Engineer: The target is a DUF2087 domain-containing protein from Cyanophyceae: MIGRDQVKKMLSRLLNGGLLNRLPKKFSDTELLMASAASSFSAKQQYSEQEVNDHLVNWLRGFTDPTGLDHVTVRRCLIDLKFLLRNPSGSSYWTNEAKISSVLALEARSIHPRDVLSEIQREREARKRVARNDHE

The starting nanobody, numbered sequentially rather than by an antibody scheme, is: QVQLVESGGGLVQAGGSLRLSCAASRSTFIFNYMGWYRQAPGKQRELVADISSDGETDYADSVKGRFTIARDNAKNTAYLQMNSLKPEDTAVYYCNALRIGPLVLDLWGQGTQVTVSS

Predicted structure:
């Protein structure tokens, strides 16, 4: 289980190069990203597959390149790692709270990868502004 | 290094059939998922079909009932049988294989052109 500062540090490393276009190769990084995705769902709600798809498309916006990493890949990984559960027919999906809690501390669930990427970009712009002012 | 070797594309008249193959070379493990995406000119790449190591399948609505995906785990090979082809199926088809293990591998083939003439 990892806390807020550790989640932000790991996401900052994953997103330092910009938009994410594939699942992280390191398993622990992929597991963290999947826990973050799963925590964005409502814990006491059941979802149809289309509702899961729509949620993941929205969640991925702003920090992923959809030509390389899309909602289908994320949904499959969530199911395979048991962050998301489904009935045998596939008509209903729900989150596995125990699995999410085994990876993310409660206070870490408010961190969205999109916000981490935005902060990186803001810090880079601020550094550029300071550099220009030093030359003046 | 594992590579995906694709075969089976080509030109076919509407209503015809094609069978795509995708084999993982030098693999010592079974992929969690194998499948195909396709990309037509000017369009985004979209999932066509995939199949899990346990045989669970997923199909795009546009191909359901016409395409069938299967895999042979002993050969690390997936097959896509494409029947009742339409001009709208014209695209480059890319094999994709996903391994979720000590390393996470998300591999793509080079792409195979499928052209369906009316």
């Amino acid at each position: 289980m990892i806390g807020r500062d550790q989640v932000k540090k790991m996401l900052s490393r994953l997103l330092n190069g910009g938009l994410l276009n594939r699942l992280p190769k390191k398993f622990s990084d992929t597991e963290l990203l999947m826990a973050s995705a799963a925590s964005s769902f409502s814990a006491k709600q059941q979802y149809s597959e289309q509702e899961v798809n729509d949620h993941l498309v929205n969640w991925l916006r702003g920090f992923t390149d959809p030509t390389g990493l899309d909602h289908v890949t994320v949904r499959r990984c969530l199911i395979d790692l048991k962050f998301l559960l489904r009935n045998p027919s596939g008509s209903s999906y729900w989150t596995n709270e125990a699995k999410i809690s085994s990876v993310l501390a409660l206070e870490a669930r408010s961190i969205h990868p999109r916000d981490v990427l935005s902060e990186i970009q803001r810090e880079r712009e601020a550094r550029k502004r300071v550099a220009r002012n030093d030359h003046e | 290094q594992v590579q995906l070797v694709e075969s089976g594309g080509g030109l076919v008249q509407a209503g015809g059939s094609l069978r795509l193959s995708c084999a993982a070379s030098r693999s010592t493990f079974i992929f969690n998922y194998m499948g195909w995406y396709r990309q037509a000119p000017g369009k985004q790449r979209e999932l066509v079909a995939d199949i899990s190591s346990d045989g669970e399948t997923d199909y795009a609505d546009s191909v359901k009932g016409r395409f069938t995906i299967a895999r042979d785990n002993a050969k690390n090979t997936a097959y896509l049988q494409m029947n009742s082809l339409k001009p709208e199926d014209t695209a480059v088809y890319y094999c994709n294989a996903l391994r979720i293990g000590p390393l996470v591998l998300d591999l793509w083939g080079q792409g195979t052109q499928v052209t369906v003439s009316s």

Analyst: All structures and binding effects here are computed, not measured.

Engineer: Classify the nanobody's Y33N and L98H double mutation as affinity-enhancing, affinity-reducing or neutral.

Analyst: Strongly affinity-reducing, as predicted against the starting design, our reference. In CDR1, Y33 rests against target R76 and D80, while L98 in CDR3 only grazes target L23 and T73. The variant has no reliable modelled placement. Losing the aromatic ring or adding polarity at 98 could each be costly, but this design cannot separate them.

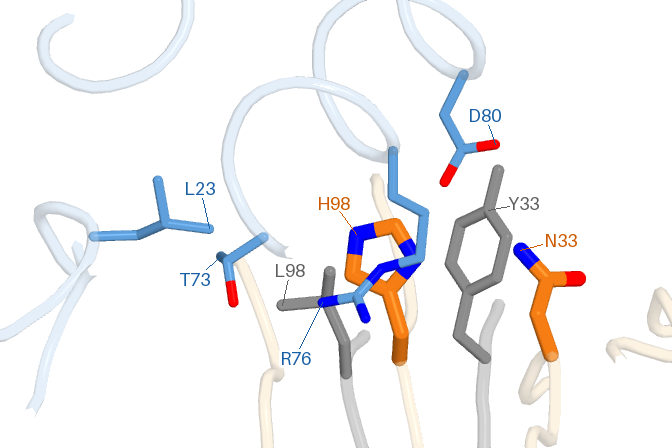
Y33N and L98H near target L23, T73, R76 and D80, with old side chains gray, new ones orange and target residues blue. Only one of the repeated predictions is pictured each time, with dashes for its possible hydrogen bonds; the description keeps to bonds found in a majority of the models.

Engineer: Would G101V bind weaker than the reference, or stronger?

Analyst: Much weaker, the prediction says. G101 in CDR3 just brushes target F27, and with valine no convincing complex emerges. Glycine takes little room and permits backbone angles that a branched residue resists, so it may matter for the loop's shape.

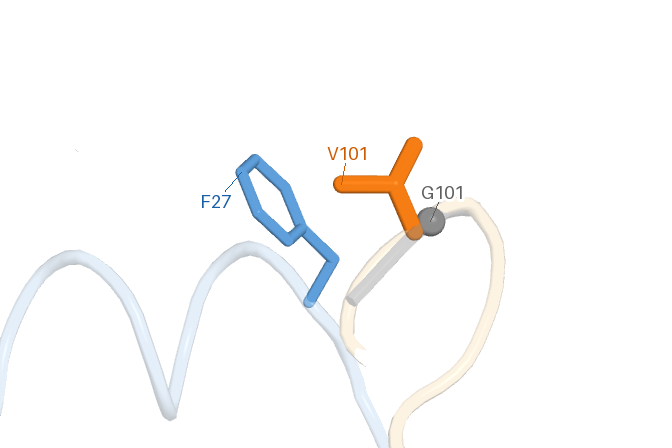
G101V beside target F27.

Engineer: If L98K were made, would binding suffer?

Analyst: Yes, predicted binding suffers badly. The leucine makes only glancing contact with target L23 and T73, yet the lysine variant cannot be placed with confidence. Plausibly, a positive charge is hard to accommodate beside a target leucine, on a face already rich in arginine.

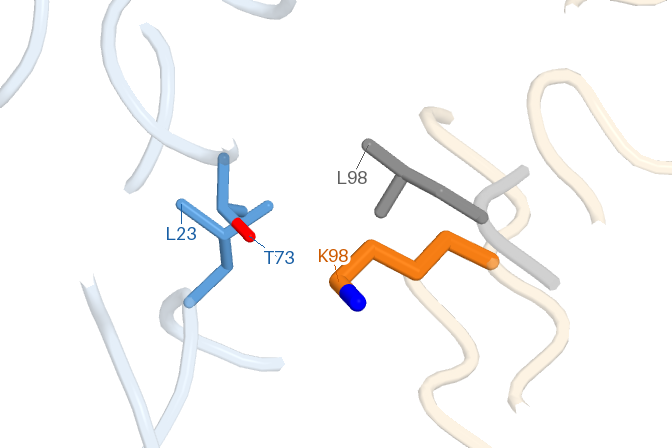
L98K with target L23 and T73.

Engineer: How would you classify P102V, also in CDR3?

Analyst: Affinity-reducing, by prediction. Proline skims target F27, and valine skims target K25 and F27. Elsewhere, binder D58 even gains a salt bridge to target R76, so the contacts do not explain the decline.

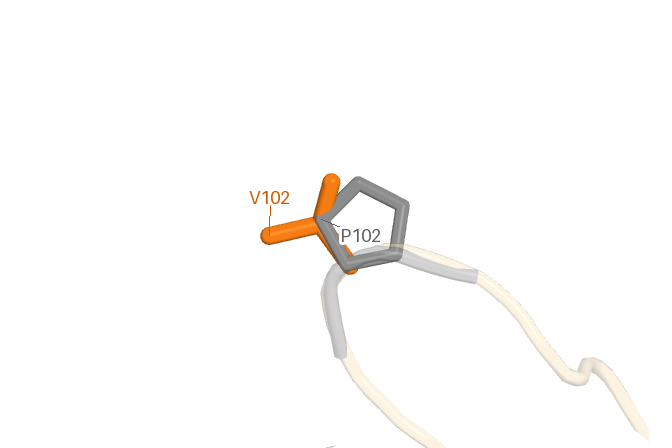
The binder's P102V site.

Engineer: Would Y33I bind weaker or stronger?

Analyst: It is expected to bind far more weakly. Y33 lies against R76 and D80 on a target helix, and replacing it alone leaves no dependable binding geometry. Hydrophobicity is apparently not enough. A flat ring can lie along an arginine and a hydroxyl can approach an aspartate, and isoleucine offers neither.

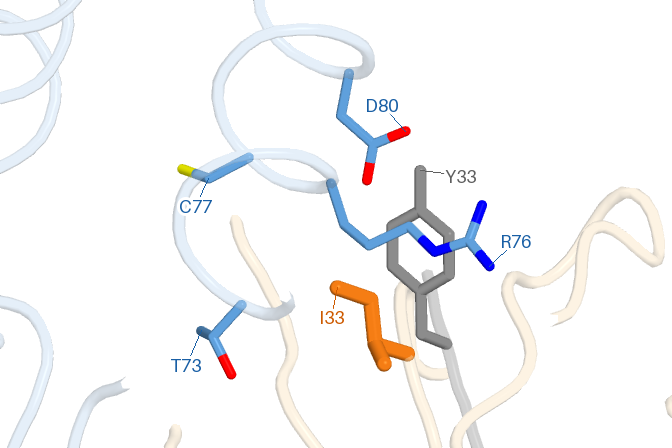
Y33I among target T73, R76, C77 and D80.

Engineer: If N32Y and V104Y were made together, would binding suffer?

Analyst: Yes, severely in the prediction, with no trustworthy complex. N32 in CDR1 hydrogen-bonds to target D80. V104 in CDR3 nestles among target L23, K25, F27 and T30, and its backbone hydrogen-bonds to that of K25. Tyrosine may be too bulky at either site, but neither mutation can be singled out.

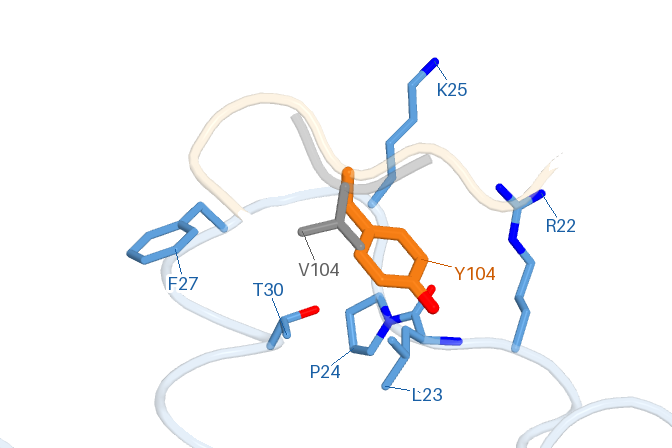
V104Y laid onto the earlier design's pose, with target L23, K25, F27 and T30.

Engineer: Is D50T, in CDR2, affinity-enhancing, affinity-reducing or neutral?

Analyst: It is computed to be sharply affinity-reducing. D50 presses against target R76 and forms a salt bridge with it, whereas the threonine variant's placement is uncertain. Threonine has no charge to offer the arginine, which suggests that this pairing anchors the interface.

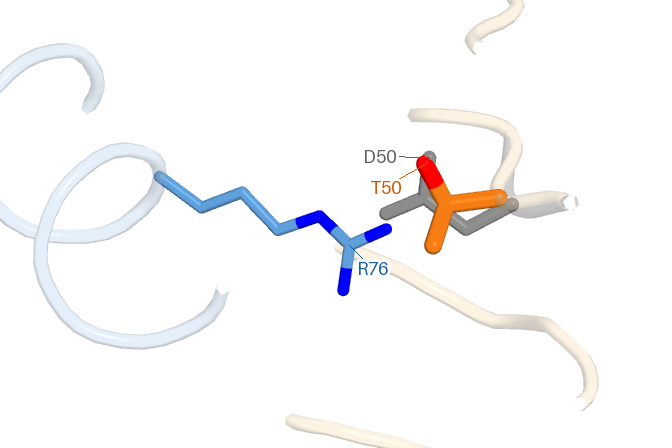
D50T laid onto the earlier design's pose, beside target R76.

Engineer: Would D58E, in the same loop, bind weaker than the reference, or stronger?

Analyst: Stronger, according to the prediction. D58 forms a salt bridge with target R75. Glutamate keeps it and reaches target R76 too, though it remains near the like-charged target E49. Binder W108 also comes to rest against target R22. The extra methylene probably positions the same charge better between the arginines. This design becomes the reference.

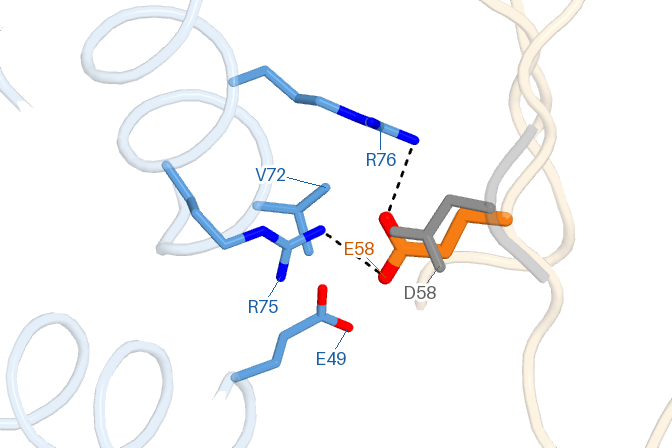
D58E with target E49, V72, R75 and R76.

Engineer: If P102R were added, would binding suffer?

Analyst: No, it is predicted to hold steady. Arginine, like proline, only brushes target F27, and its charge finds no partner on the target. The reference stays as it is.

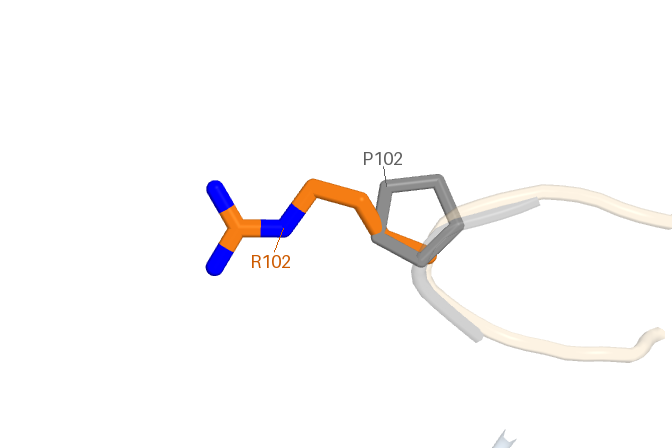
The binder's P102R site.

Engineer: Classify P102R combined with D106N.

Analyst: Affinity-enhancing in the prediction. D106 in CDR3 sits against target R22, while asparagine lightly touches target L23, G68 and T73. Binder R102 grazes target K25 and F27, binder L98 settles against target T73, and binder W108 loses its packing with target R22.

Since P102R alone is neutral, D106N probably drives the gain, at least alongside R102. A neutral side chain may suit those uncharged neighbours better, though the contacts give no clear explanation. Both mutations join D58E in the reference.

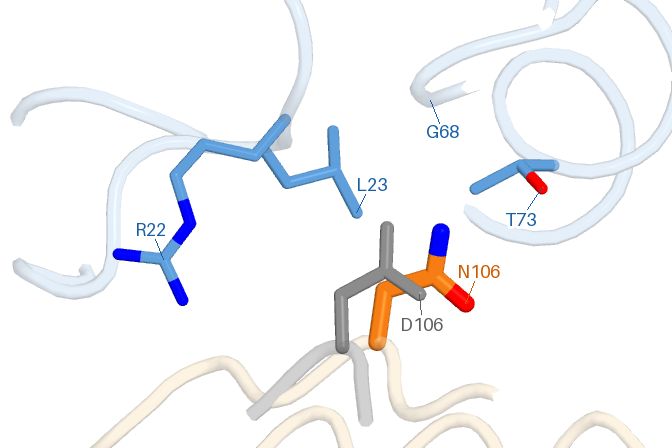
D106N near target R22, L23, G68 and T73.

Engineer: Would N106H bind weaker or stronger than that?

Analyst: Stronger, as modelled. Where asparagine makes only faint contact, histidine fits against target R22, L69 and T73 and hydrogen-bonds to the backbone of target L23. Binder W108 now meets target G68 and hydrogen-bonds to its backbone, while binder L98 shifts from target T73 to L23. The ring seems to fill space that asparagine leaves open while still providing a polar group. H106 is carried forward.

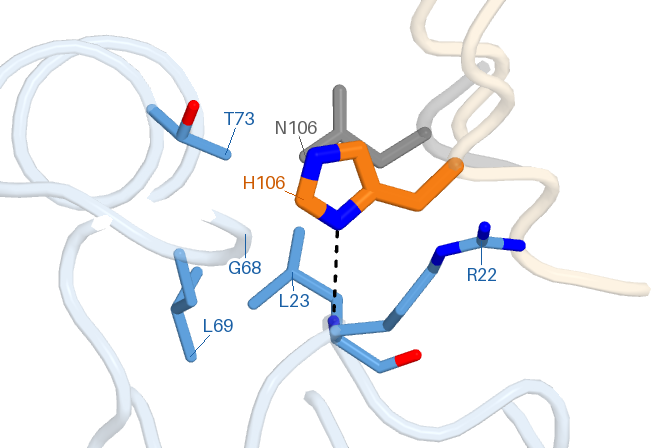
N106H among target R22, L23, G68, L69 and T73.

Engineer: Would binding suffer with L103I?

Analyst: No, computed binding stays about level. L103 in CDR3 leans on target K25, and isoleucine scarcely reaches it. That packing apparently contributes little. The reference keeps leucine.

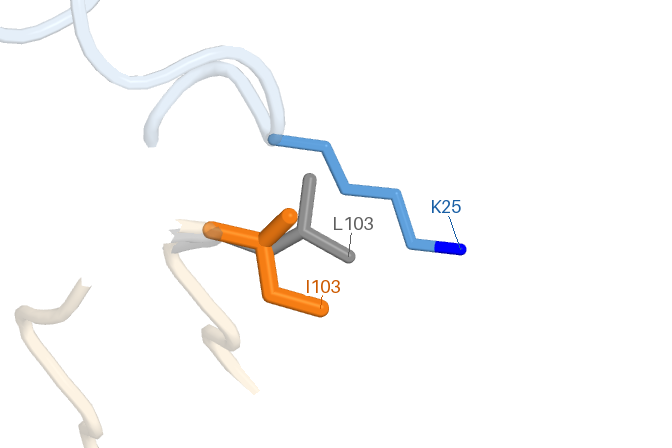
L103I beside target K25.

Engineer: How do you classify L98F together with V104E?

Analyst: It is predicted to be affinity-reducing. Phenylalanine extends position 98's contact from target L23 to T73, R76 and C77 as well. Glutamate at 104 stays against target F27 and T30 and hydrogen-bonds to T30, but gives up valine's packing with target L23 and K25 and the backbone bond to K25.

Binder N32 also loses its hydrogen bond to target D80, binder I100 its packing there, and binder L103 its packing with target K25. The larger ring might displace the loop, or the charge might sit poorly in valine's largely nonpolar niche. Neither mutation is kept.

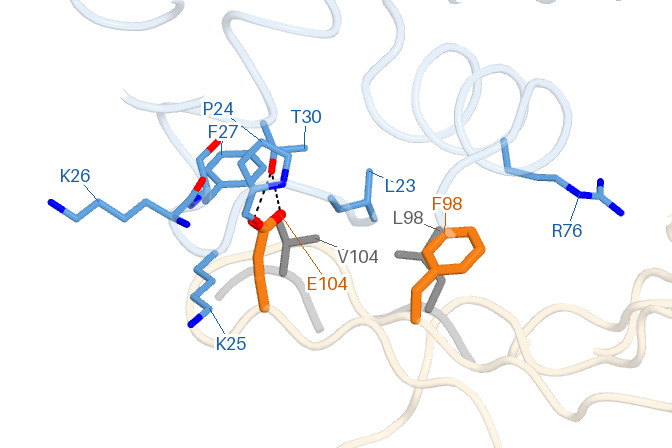
V104E and L98F with target L23, K25, F27, T30 and R76.

Engineer: Would N32Y with H106Y bind weaker than the reference, or stronger?

Analyst: Far weaker is the prediction, and the variant has no credible docked position. The mutations remove the side chains that hydrogen-bond to target D80 and the target L23 backbone. Both designs containing N32Y fare very poorly, which casts suspicion on it, but neither isolates it.

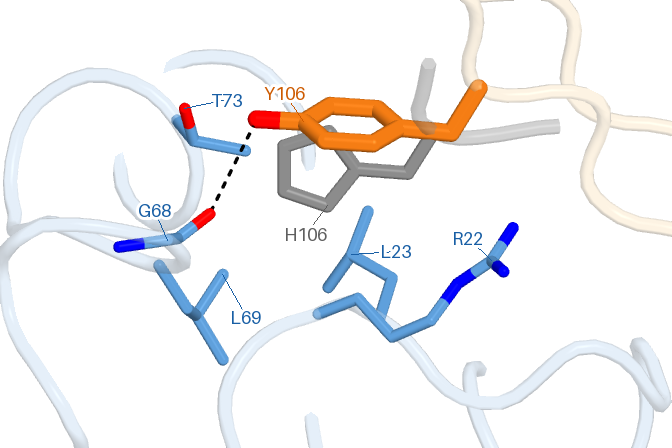
H106Y near target R22, L23, G68, L69 and T73.

Engineer: If L98A and H106N were made, would binding suffer?

Analyst: Yes, it is expected to suffer greatly, and the new contacts cannot be reliably assigned. In the reference, binder L98 and H106 both engage target L23, so shrinking both may hollow out that patch. Asparagine already ranks below histidine at 106, but alanine's share of the loss is unknown.

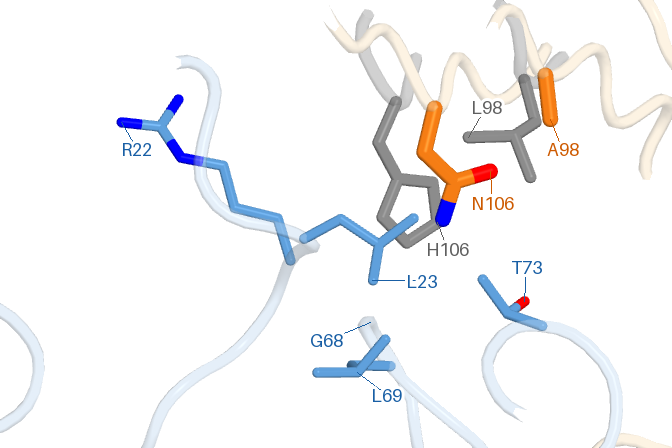
H106N and L98A with target R22, L23, G68, L69 and T73.

Engineer: Is L103F affinity-enhancing, affinity-reducing or neutral?

Analyst: Neutral, by prediction. Phenylalanine has only marginal contact with target K25, where leucine sits closely. As with isoleucine, loosening that contact seems to cost little. Leucine stays.

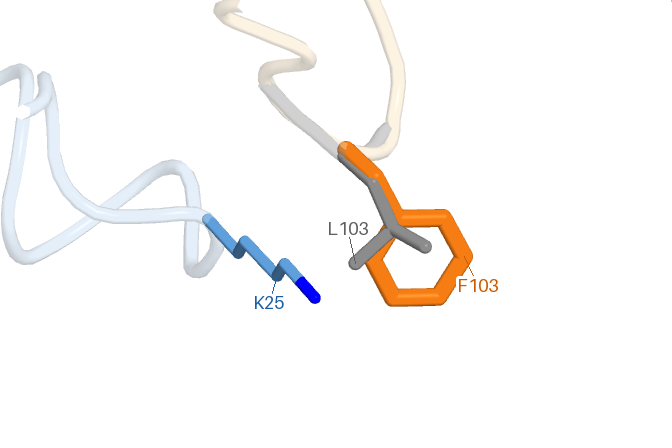
L103F beside target K25.

Engineer: Would R102T bind weaker or stronger?

Analyst: Probably neither, as predicted binding is roughly equal. Both residues merely graze target F27, so the positive charge appears dispensable. The reference retains arginine.

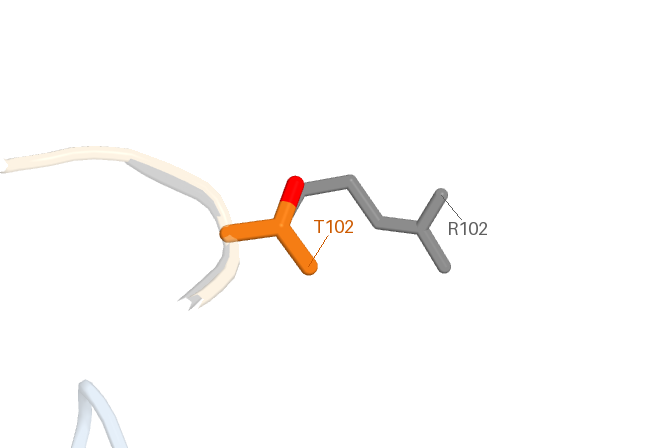
The binder's R102T site.

Engineer: Which design is best overall?

Analyst: The one carrying D58E, P102R and D106H relative to the start. It is predicted to bind far better than the starting nanobody, with a confidently modelled interface.

Its sequence is: QVQLVESGGGLVQAGGSLRLSCAASRSTFIFNYMGWYRQAPGKQRELVADISSDGETEYADSVKGRFTIARDNAKNTAYLQMNSLKPEDTAVYYCNALRIGRLVLHLWGQGTQVTVSS

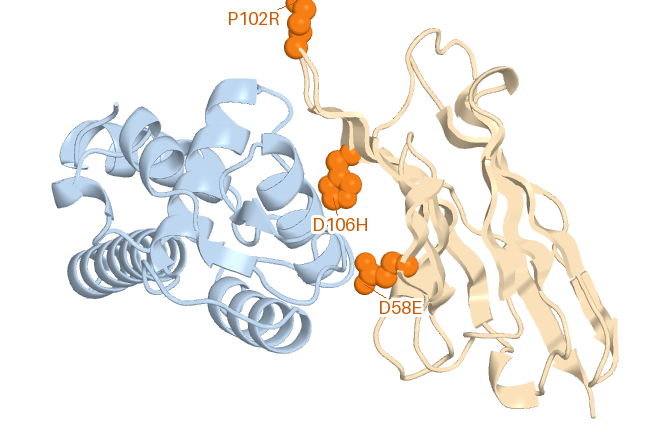
The whole final complex, with the target pale blue, the binder pale orange and side chains that differ from the start as orange spheres.

Engineer: What does this target want from a binder?

Analyst: The predictions favor an acidic CDR2 facing the target's arginines: binder D50 pairs with target R76, E58 with target R75 and R76, and E56 with target R86. In CDR1 they favor tyrosine at 33 against target R76 and D80, with binder N32 also hydrogen-bonding to that aspartate.

In CDR3 they favor moderately sized nonpolar side chains: L98 on target L23, I100 on target C77, D80 and L81, and V104 among target L23, K25, F27 and T30, with its backbone bond intact. At 106, histidine is preferred to asparagine or aspartate, probably because it both packs and hydrogen-bonds.

The framework contributes too, although no mutation probes it: Y37 meets target D70, R45 target T67, L47 target V72, and W108 target R22 and G68. Binder positions 102 and 103 are more forgiving, apart from valine at 102.

The predictions argue against isoleucine at 33, threonine at 50, lysine at 98 and valine in place of G101. With less certainty, since these appear only in double mutations, they also disfavor tyrosine at 32, 104 or 106, asparagine at 33, glutamate at 104, and histidine, phenylalanine or alanine at 98.